Target, large ribosomal subunit protein uL18 from Actinomycetota: MVMKTKNPRIKRKIRIRKKIYGTATKPRLAVFKSNKNIYVQAIDDLGQSTIATASTLSSELKNQNLTVEISKKVGEKLGEALNEIGVKEAVFDRGGYIYHGRVQAVAEGIREKGIKF
Starting design, an antibody Fv whose VH is called HC here and whose VL is called LC: VH: EVQLQESGPSLVKPSQTLSLTCSVTGDSVTSYQWSWIRKFPGNKLEYMGYILANGNTEYHPSLKSRISITRDTSKNQHYLQLSSVTTEDTATYYCANTARGYWGEGTLVTVSA VL: DIVLTQSPATLSVTPGDSVSLSCRASQSVSSVLHWYQQKSHESPRLLIKYATKSVSGIPSRFSGSGSGTDFTLSINSVETEDFGMYFCQQDYSDVYTFGGGTKLEIK

Predicted complex (target, then binder):
């Protein structure tokens, strides 16, 4: 059953989820942003669990303006967390956002830590 | 706090299989990658291999025919087996999660007739 | 696999000197290179992760720089407890490797 919604980002998010699935060995990197914060999760959809997270709410990044550089640091923190559990590959889910700016910076930060996607 | 402790024999004869146990406390053996590293006489380190949170393994190519890393989730332990050992396998063996900087104390294994 | 070449093999210094230790990778490891100290009869101790990131509990005199293939560990004003072996290690590729090490010894 297709969910009906008027928010274009939510509609894109639902469609992307149908085609992008994460596993424990190749998790889905889901990005979520608000006006003041950006979040990324590594999700094992088959196991229905989140295996790593990072956001601007961390003690290192809180109380700073949300910029491209801060978004990249969020990506770096997720990449580090993935390395700690031994995940080297992922699929990137831009959450219905356009791949540029802060979303692109998160992805670049994750890649800089050696995660392939 | 996370603690790792190696255990096993300190003396193994050539051609036998070296078997070591790493006991993990403070974290689940299924939540992180866990590794075996050895230090040879002469202060050289070799990253032998690792077991991922999902149970998959990766080994150094030079050891691939002789090495096995496994785990027992109920005991929260992971294991190293190295078959057909020679005196060149004499080393101090460490278990670790190197990405997090956690190391056991190491155990010296001597391979001698 | 990725070969990490450390130089010099031995570095003899007097306490108070500042030193730099080199690690060169056979191919790019991006920033996924870590530095360890190992003293006699001790387990390796993580000093710097991801080329430049400080580790909690490590003195600020230790710092790292570089990316790609060329990396440096710097020790500002060496102290007597700093003598020992130093290793770089990469986990950028699926096969993790250590460098050959640099021995830091008293002159």
């Amino acid at each position: 059953m297709v969910m009906k919604t008027k928010n274009p980002r939510i509609k894109r998010k639902i469609r992307i989820r149908k085609k992008i699935y994460g596993t424990a060995t190749k998790p889905r990197l889901a990005v979520f942003k608000s006006n003041k914060n950006i979040y990324v999760q590594a999700i094992d959809d088959l196991g229905q669990s989140t295996i790593a997270t990072a956001s601007t709410l961390s003690s290192e990044l809180k109380n700073q303006n949300l910029t491209v550089e801060i978004s990249k640091k969020v990506g770096e923190k997720l990449g580090e967390a993935l390395n700690e559990i031994g995940v080297k590959e992922a699929v990137f889910d831009r959450g219905g956002y356009i791949y540029h700016g802060r979303v692109q910076a998160v992805a670049e930060g994750i890649r800089e830590k050696g995660i392939k996607f | 706090e996370v603690q790792l402790q190696e255990s096993g024999p300190s003396l193994v004869k050539p051609s036998q299989t070296l078997s070591l146990t790493c006991s993990v406390t403070g974290d689940s053996v299924t939540s992180y990658q866990w590794s075996w590293i050895r230090k040879f006489p002469g202060n050289k380190l070799e990253y032998m291999g690792y077991i991922l949170a999902n149970g998959n393994t990766e080994y150094h190519p030079s050891l691939k025919s002789r090495i096995s890393i496994t785990r027992d989730t109920s005991k929260n332990q992971h294991y190293l087996q190295l078959s057909s050992v020679t005196t060149e396998d004499t080393a101090t063996y460490y278990c670790a999660n190197t990405a997090r900087g956690y190391w056991g104390e190491g155990t010296l294994v001597t391979v001698s007739a | 696999d990725i070969v990490l070449t450390q130089s010099p093999a031995t570095l003899s210094v007097t306490p108070g000197d500042s030193v730099s230790l080199s690690c060169r990778a056979s191919q790019s490891v991006s920033s996924v290179l870590h530095w360890y100290q190992q003293k006699s009869h001790e387990s390796p101790r993580l000093l710097i992760k991801y080329a430049t990131k400080s580790v909690s509990g490590i003195p600020s005199r230790f710092s790292g720089s570089g990316s790609g293939t060329d990396f440096t560990l710097s020790i500002n004003s060496v102290e007597t407890e700093d003598f020992g072996m130093y290793f770089c290690q990469q986990d950028y590729s699926d096969v993790y490797t250590f460098g050959g090490g640099t021995k830091l010894e008293i002159k």

Residues are numbered sequentially along each chain shown. The structures in this document, and the effects ascribed to each edit, are likely but unverified predictions from a structural model.

## Design 1: HC Tyr32 and LC Tyr92

Problem: Two edits are made to the starting design, which is the first incumbent: HC tyrosine 32 to aspartate, in CDR-H1, and LC tyrosine 92 to phenylalanine, in CDR-L3. One swaps a ring for a negative charge; the other removes only a hydroxyl. What happens to predicted binding?

Solution: The pair is predicted to be strongly deleterious, and the incumbent stays. In the incumbent, HC Tyr32 packs against target Glu84 and Ile85, while LC Tyr92 lies against target Gly114. The model finds no trustworthy placement for the edited design, so its new contacts are unknown. An aspartate near target Glu84 probably meets like charge, but the two edits cannot be separated here.

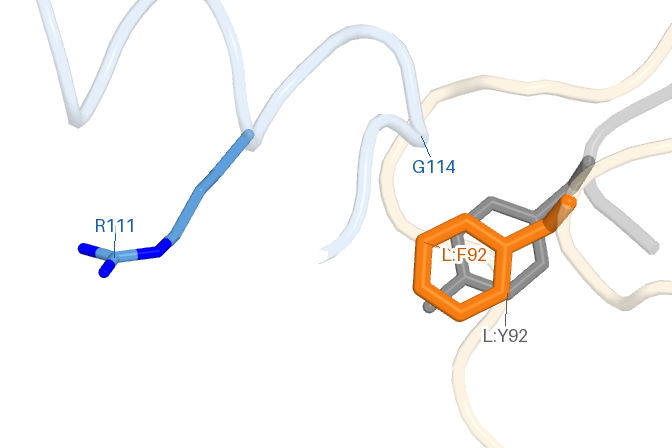
Close-up of LC tyrosine 92 to phenylalanine, with the old side chain in gray, the new one in orange and target Arg111 and Gly114 in blue. In every panel, a dashed line is a polar contact in that particular model; the text goes by what most predictions agree on, which may be fewer bonds.

## Design 2: HC Arg100 and LC Tyr96

Problem: HC arginine 100 to tyrosine, in CDR-H3, is combined with LC tyrosine 96 to phenylalanine, in CDR-L3. The first trades a positive charge for a ring, and the second drops a hydroxyl. Does the incumbent survive?

Solution: It does, because this design comes out far behind in the prediction. HC Arg100 rests against target Glu84 in the incumbent, and LC Tyr96 both hydrogen-bonds and packs with target Lys88. Once again the edited complex has no reliable modelled arrangement. Losing a positive charge beside an acidic residue is a plausible part of the cost, though the pairing hides each edit's share.

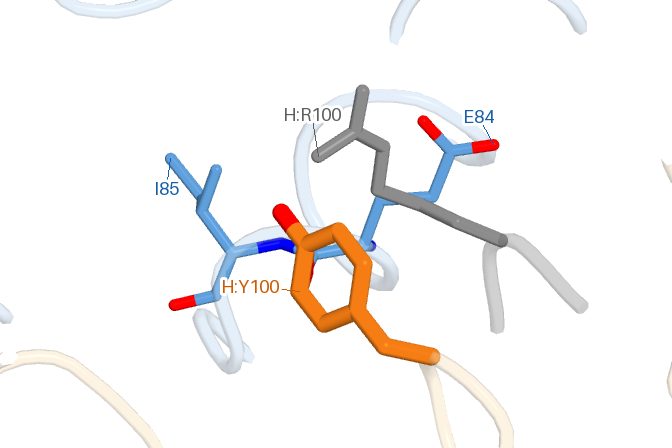
Close-up of HC arginine 100 to tyrosine, with target Glu84 and Ile85 drawn.

## Design 3: LC Val32 and LC Asp94

Problem: Both edits fall on the light chain: valine 32 to tyrosine in CDR-L1, and aspartate 94 to leucine in CDR-L3. Can a larger side chain at one position and a greasy one at the other improve the incumbent?

Solution: Not according to the model, which expects the pair to impair binding severely. The incumbent is kept. There, LC Val32 packs on target Lys113, and LC Asp94 makes only marginal contact with target Lys88. The new side chains cannot be placed with confidence. Tyrosine is much bulkier than valine and may not fit, but leucine's contribution remains unknown.

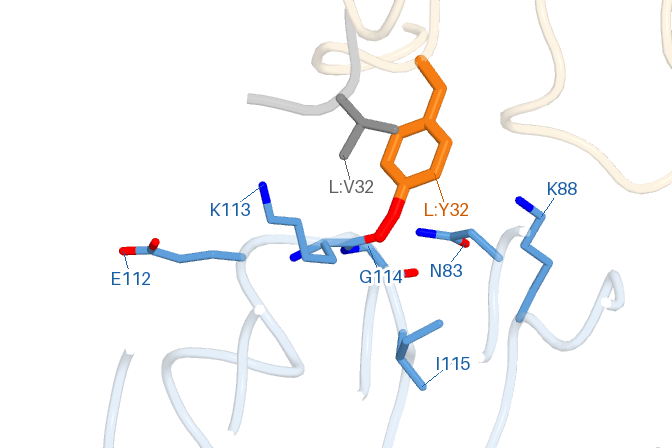
Close-up of LC valine 32 to tyrosine, with target Asn83, Lys88, Glu112, Lys113, Gly114 and Ile115 drawn.

## Design 4: HC Ser31 and LC Val55

Problem: HC serine 31 to arginine, in CDR-H1, adds length and positive charge. LC valine 55 to alanine, in CDR-L2, trims a small greasy side chain. How does the pair fare?

Solution: It comes out ahead in the prediction and becomes the new incumbent, so HC Arg31 and LC Ala55 are carried forward. The contacts do not explain why. HC residue 31 only grazes target Ile85 both before and after, and LC residue 55 has no lasting contact with the target in either form. Neither edit can be credited alone.

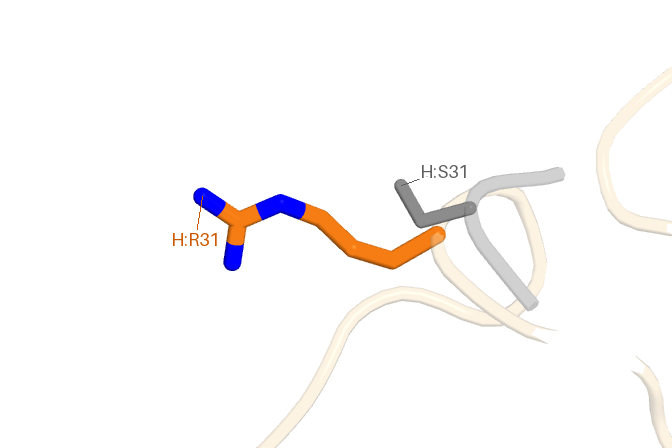
Close-up of HC serine 31 to arginine, with no target residue close enough to be drawn.

## Design 5: HC Gln33

Problem: A single edit, HC glutamine 33 to leucine, replaces a polar side chain in CDR-H1 with a greasy one of similar size. Is polarity needed here?

Solution: The edit is predicted to be neutral, and the incumbent keeps its glutamine. HC Gln33 uses its side chain to hydrogen-bond to the backbone of target Asn83, and it packs on target Ile85 and Gly86. Leucine loses the side-chain bond and the Ile85 contact but keeps the packing on Gly86. The backbone-to-backbone hydrogen bond with target Glu84 also persists, which may help to hold the loop in place.

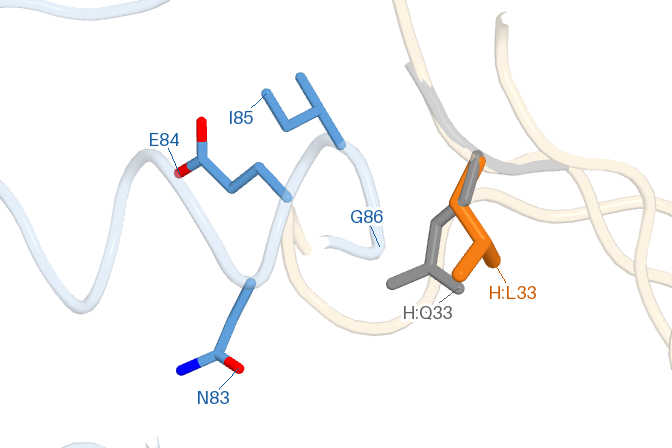
Close-up of HC glutamine 33 to leucine, with target Asn83, Glu84, Ile85 and Gly86 drawn.

## Design 6: LC Ser30

Problem: LC serine 30 to asparagine, in CDR-L1, lengthens a small polar side chain. Does the extra reach pay?

Solution: Little changes overall: the edit is predicted to be neutral and is not adopted. LC Ser30 only brushes target Glu112, whereas LC Asn30 packs on it and hydrogen-bonds to its backbone. Elsewhere, LC Ser31 exchanges its hydrogen bond to the Glu112 backbone for one to target Lys113, and LC Tyr50 loses its bond to target Asn83. LC Lys53 also ends up near the like-charged Lys113, and HC Gln33 no longer packs on target Ile85. The local gains are probably offset by these losses.

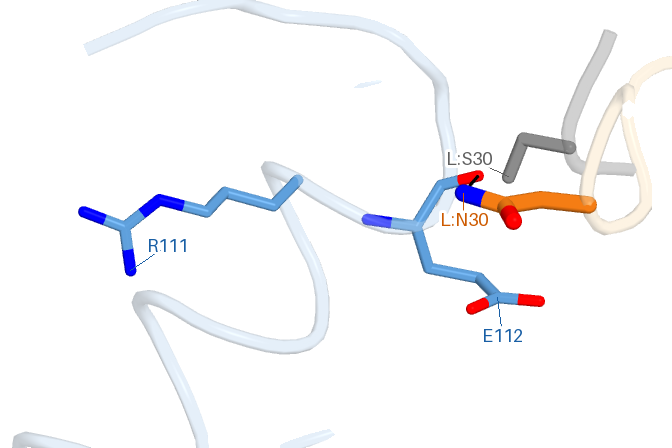
Close-up of LC serine 30 to asparagine, with target Arg111 and Glu112 drawn.

## Design 7: LC Tyr50

Problem: LC tyrosine 50 to histidine, in CDR-L2, is tested alone. Can a smaller, more polar ring stand in for tyrosine?

Solution: The prediction says no, and by a wide margin; the edit is discarded. In the incumbent, LC Tyr50 packs on target Glu80 and Lys113 and hydrogen-bonds to target Asn83. With histidine, the model has no dependable placement to examine. Since this is the only edit, the expected loss belongs to it, and the smaller ring probably cannot cover the same contacts.

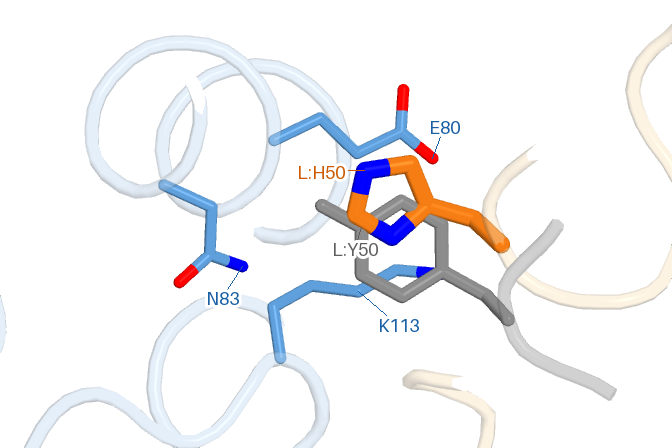
Close-up of LC tyrosine 50 to histidine, with target Glu80, Asn83 and Lys113 drawn.

## Design 8: HC Ala53 and HC Ala99

Problem: Two heavy-chain alanines change together: alanine 53 to serine in CDR-H2, and alanine 99 to glutamate in CDR-H3. One edit is a small polar addition, the other a longer acidic one. Is either welcome?

Solution: Together they are predicted to be strongly deleterious, and the incumbent is unchanged. HC Ala53 makes slight contact with target Ile85, and HC Ala99 packs on target Glu84. No convincing pose emerges for the edited design. Glutamate next to Glu84 would probably suffer charge repulsion, but the serine edit is not cleared by that argument.

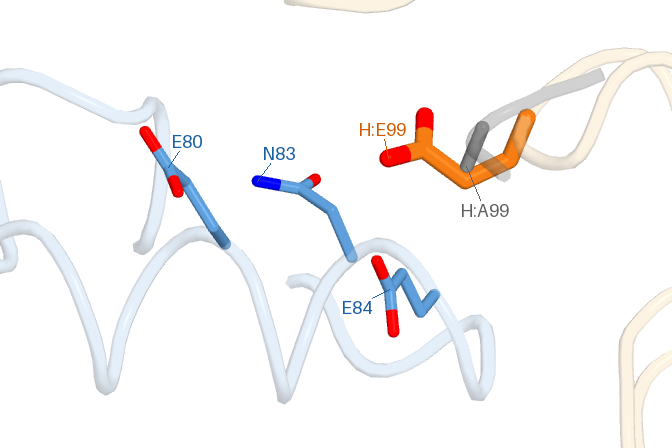
Close-up of HC alanine 99 to glutamate, with target Glu80, Asn83 and Glu84 drawn.

## Design 9: LC Tyr96

Problem: LC tyrosine 96 to arginine, in CDR-L3, replaces an aromatic side chain with a positively charged one. What does the model make of it alone?

Solution: The outcome is about level with the incumbent, which is retained. LC Tyr96 packs on target Lys88; LC Arg96 instead sits near that lysine with the same charge, normally an unfavorable arrangement. Elsewhere, HC Ala53 gains packing and a backbone-to-backbone hydrogen bond with target Ile85, while HC Tyr32 loses its packing there. The gains at HC Ala53 may compensate for the poorer charge match.

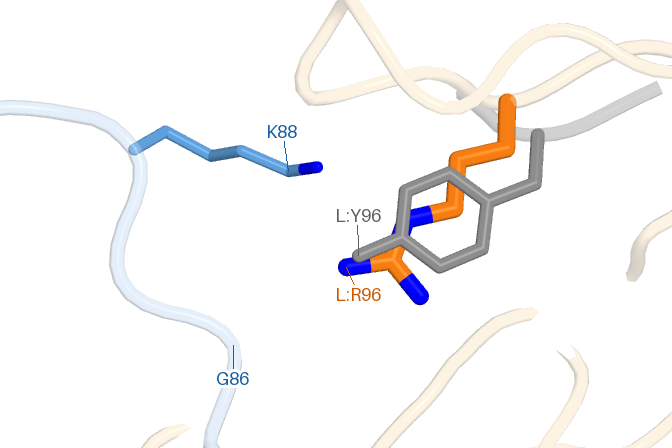
Close-up of LC tyrosine 96 to arginine, with target Gly86 and Lys88 drawn.

## Design 10: LC Val32

Problem: LC valine 32 to threonine, in CDR-L1, keeps the side chain about the same size but adds a hydroxyl. Does that matter?

Solution: This edit is predicted to improve binding, and LC Thr32 joins the incumbent. The listed contacts do not account for the gain: both valine and threonine pack on target Lys113, while HC Tyr32 and HC Gln33 lose packing on target Ile85, and HC Gln33 also loses Gly86. A more polar side chain may simply suit the charged lysine better.

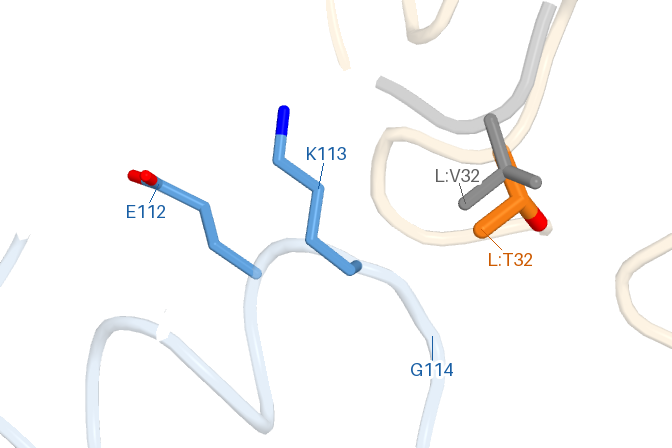
Close-up of LC valine 32 to threonine, with target Glu112, Lys113 and Gly114 drawn.

## Design 11: LC Asp91

Problem: LC aspartate 91 to tryptophan, in CDR-L3, exchanges a compact acidic residue for a large aromatic one. Can the added surface make up for the lost charge?

Solution: It comes out far behind in the prediction, so aspartate stays. LC Asp91 hydrogen-bonds to target Lys88 through its backbone. LC Trp91 gives this up for a hydrogen bond to target Asn83. HC Gln33 regains packing on target Gly86, but LC Tyr92 loses its packing on target Gly114. Tryptophan's bulk and lack of negative charge both seem poorly suited to a place beside Lys88.

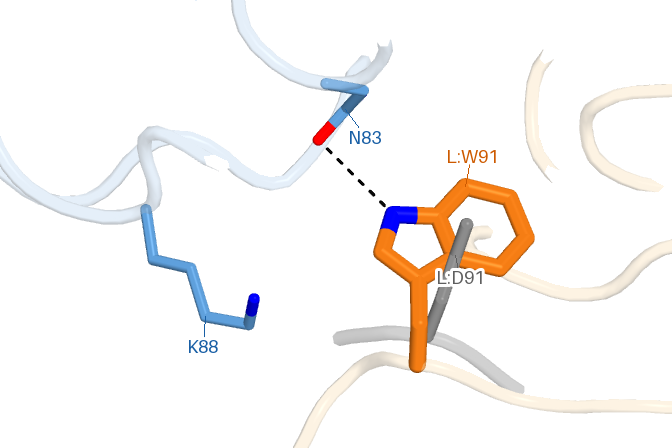
Close-up of LC aspartate 91 to tryptophan, with target Asn83 and Lys88 drawn.

## Design 12: HC Leu52

Problem: HC leucine 52 to methionine, in CDR-H2, substitutes a longer, more flexible greasy side chain. Is the difference large enough to register?

Solution: Yes: the edit is predicted to be beneficial, and HC Met52 enters the incumbent. Leucine only skims target Ile85 and Gly86, whereas methionine packs on Gly86 and Val87. HC Gln33 also packs on Ile85 and Gly86 again, and HC Ala53 gains a backbone-to-backbone hydrogen bond with Ile85. Methionine's extra length probably helps it reach Val87.

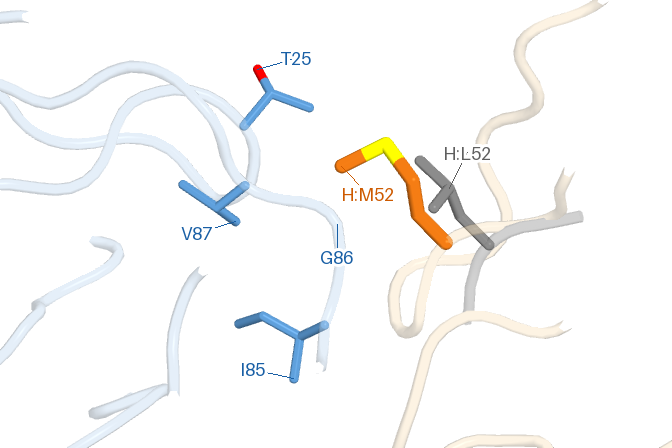
Close-up of HC leucine 52 to methionine, with target Thr25, Ile85, Gly86 and Val87 drawn.

## Design 13: HC Tyr50 and LC Tyr92

Problem: Two tyrosines give way to smaller greasy residues: HC tyrosine 50 to leucine in CDR-H2, and LC tyrosine 92 to valine in CDR-L3. Are the rings expendable?

Solution: As a pair, the edits are expected to impair binding greatly, and they are rejected. HC Tyr50 makes only light contact with target Gly86, and leucine makes none that lasts. LC Tyr92 packs on target Gly114 and Lys116 and hydrogen-bonds to Lys116 through its backbone; valine keeps only faint contact with both. A salt bridge from LC Asp91 to target Lys88 also disappears. New hydrogen bonds from HC Asn54 and Asn56 to target Thr25, and from HC Asn97 to the Glu84 backbone, do not rescue the design. Valine is probably too small to replace the tyrosine's packing.

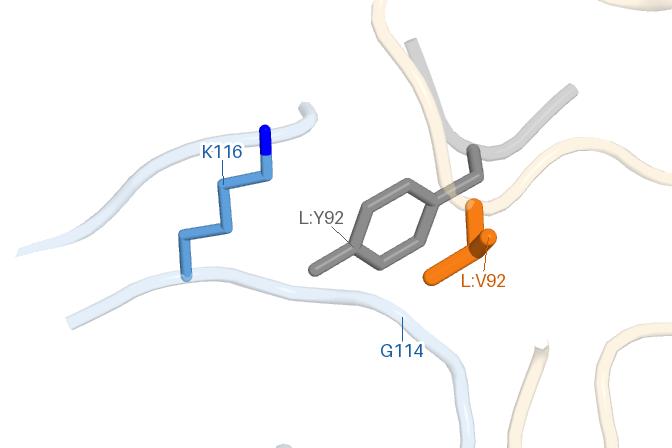
Close-up of LC tyrosine 92 to valine, with target Gly114 and Lys116 drawn.

## Design 14: HC Met52 and LC Tyr92

Problem: HC methionine 52 to phenylalanine, in CDR-H2, is paired with LC tyrosine 92 to tryptophan, in CDR-L3. Do larger aromatics strengthen the incumbent?

Solution: The model predicts a large setback, and neither edit is kept. HC Phe52 still packs on target Gly86 but loses Val87. LC Trp92 retains all of tyrosine's listed contacts with target Gly114 and Lys116. The damage shows nearby: LC Asp91 loses its salt bridge with target Lys88, and LC Tyr96 loses both its hydrogen bond and its packing there. Added bulk may disturb these neighbors, though which edit is responsible is unclear.

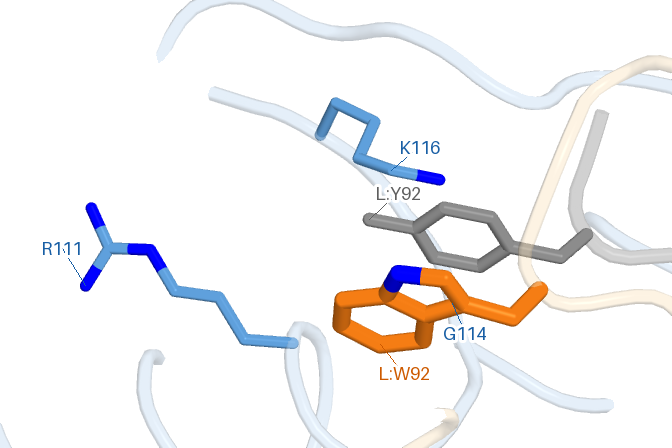
Close-up of LC tyrosine 92 to tryptophan, with target Arg111, Gly114 and Lys116 drawn.

## Design 15: HC Gln33 and LC Ser30

Problem: Tyrosine is introduced twice, by HC glutamine 33 to tyrosine in CDR-H1 and LC serine 30 to tyrosine in CDR-L1. Do two more rings help?

Solution: This design comes out behind in the prediction, clearly but not drastically, and the incumbent holds. HC Tyr33 packs on target Asn83, Glu84, Ile85 and Gly86 and keeps the backbone-to-backbone bond with Glu84, but loses glutamine's side-chain bond to the Asn83 backbone. LC Tyr30 packs on target Glu112, where serine barely reached. HC Asn54 loses its packing on target Ala24. More contact does not bring a better prediction here, and the contacts offer no clear reason.

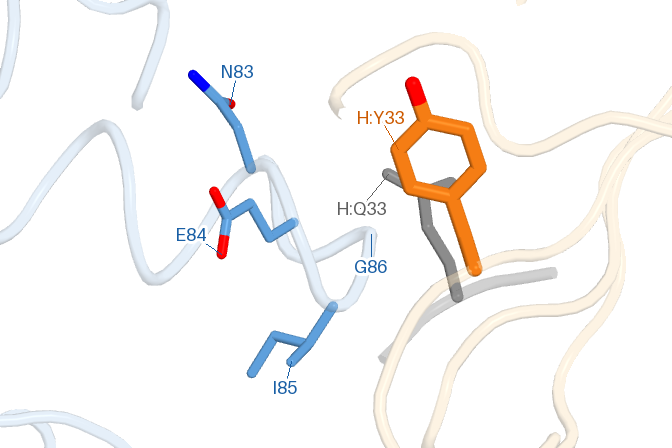
Close-up of HC glutamine 33 to tyrosine, with target Asn83, Glu84, Ile85 and Gly86 drawn.

## Design 16: HC Tyr32 and LC Tyr92

Problem: HC tyrosine 32 to asparagine, in CDR-H1, is combined with LC tyrosine 92 to glutamine, in CDR-L3. Can uncharged polar side chains replace these two rings?

Solution: The combination is predicted to be strongly deleterious and is dropped. HC Tyr32 packs on target Glu84, while asparagine only grazes Glu84 and Ile85. LC Gln92 still packs on target Gly114 but loses both the packing and the backbone hydrogen bond to Lys116. HC Gln33 loses Ile85, HC Asn54 loses Ala24, and the salt bridge from LC Asp91 to target Lys88 is gone. Smaller, non-aromatic side chains probably cover less of the target, but this design does not divide the blame.

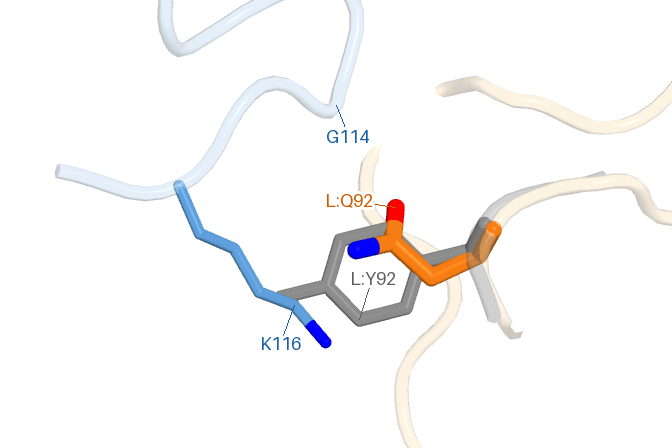
Close-up of LC tyrosine 92 to glutamine, with target Gly114 and Lys116 drawn.

## Design 17: HC Tyr32

Problem: HC tyrosine 32 to asparagine now stands alone, with LC Tyr92 left intact. How much of the previous result does it reproduce?

Solution: Part of it. The single edit is predicted to impair binding, but less severely than the pair, and the incumbent remains. The ring's packing on target Glu84 shrinks to slight contact with Glu84 and Ile85, and HC Gln33 loses its packing on Ile85. The loss of the aromatic surface is a likely cause. By comparison, changing LC Tyr92 to glutamine appears to add to the harm when both edits are present.

## Design 18: HC Asn54 and LC Thr32

Problem: HC asparagine 54 to tyrosine, in CDR-H2, joins LC threonine 32 to tryptophan, in CDR-L1. Is there room for two large aromatics?

Solution: Apparently not: the pair is predicted to be far worse than the incumbent, which stands. HC Asn54 packs on target Ala24, and LC Thr32 packs on target Lys113. The model gives no credible placement after the edits. Excess bulk is a reasonable suspicion, but the separate effects are unresolved.

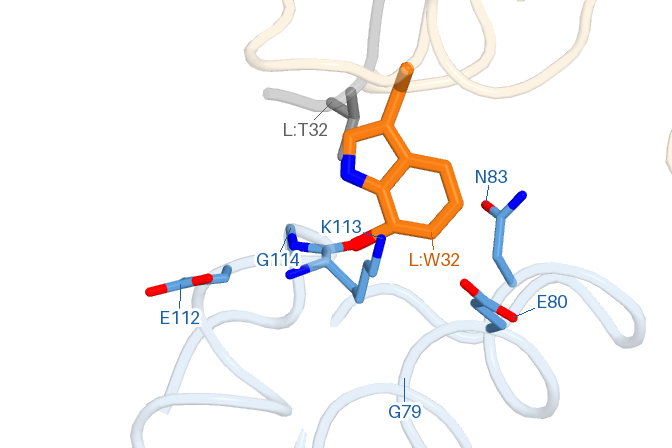
Close-up of LC threonine 32 to tryptophan, with target Gly79, Glu80, Asn83, Glu112, Lys113 and Gly114 drawn.

## The final incumbent

The overall best is the incumbent set by design 12. It carries HC Arg31, HC Met52, LC Thr32 and LC Ala55, and is predicted to be far better than the starting design, with a confidently modelled interface.

Final design: VH: EVQLQESGPSLVKPSQTLSLTCSVTGDSVTRYQWSWIRKFPGNKLEYMGYIMANGNTEYHPSLKSRISITRDTSKNQHYLQLSSVTTEDTATYYCANTARGYWGEGTLVTVSA VL: DIVLTQSPATLSVTPGDSVSLSCRASQSVSSTLHWYQQKSHESPRLLIKYATKSASGIPSRFSGSGSGTDFTLSINSVETEDFGMYFCQQDYSDVYTFGGGTKLEIK

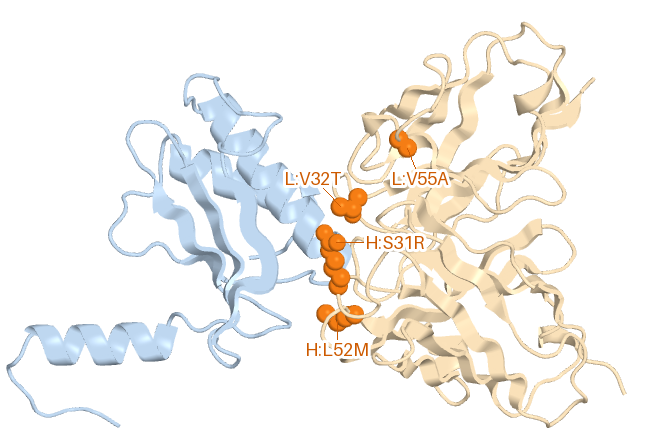
The whole final complex, with the target in pale blue, the binder in pale orange and the side chains that differ from the start as orange spheres.

## What this target wants from a binder

The predictions favor a heavy chain that covers target Glu84 to Val87. HC position 32 wants an aromatic ring: asparagine alone is predicted to be worse, and aspartate fails in a pair. HC position 52 favors a slim, flexible greasy side chain, with methionine ahead of leucine. HC position 33 tolerates glutamine or leucine, while its tyrosine was tested only in a losing pair. Near Glu84, small HC Ala99 and positive HC Arg100 look sensible, although their replacements were never tested alone.

On the light chain, Tyr50 is the clearest requirement, bridging target Glu80, Asn83 and Lys113. Position 32 favors a small side chain, preferably threonine; both larger aromatics fail, though only in pairs. Asp91 suits target Lys88, and tryptophan there is predicted to be much worse. Tyr92 is best kept, since phenylalanine, valine, tryptophan and glutamine all appear in losing designs, though never alone. Position 96 is more forgiving, as arginine is neutral there, and so is position 30, where asparagine is neutral. LC Lys53 forms a salt bridge with target Glu80 and is untested.

The main things to avoid are acidic side chains facing Glu84, bulk forced in beside Lys113 or Lys88, and the assumption that more contact means better predicted binding. The gain from HC Arg31 with LC Ala55 is worth keeping, but the contacts do not explain it.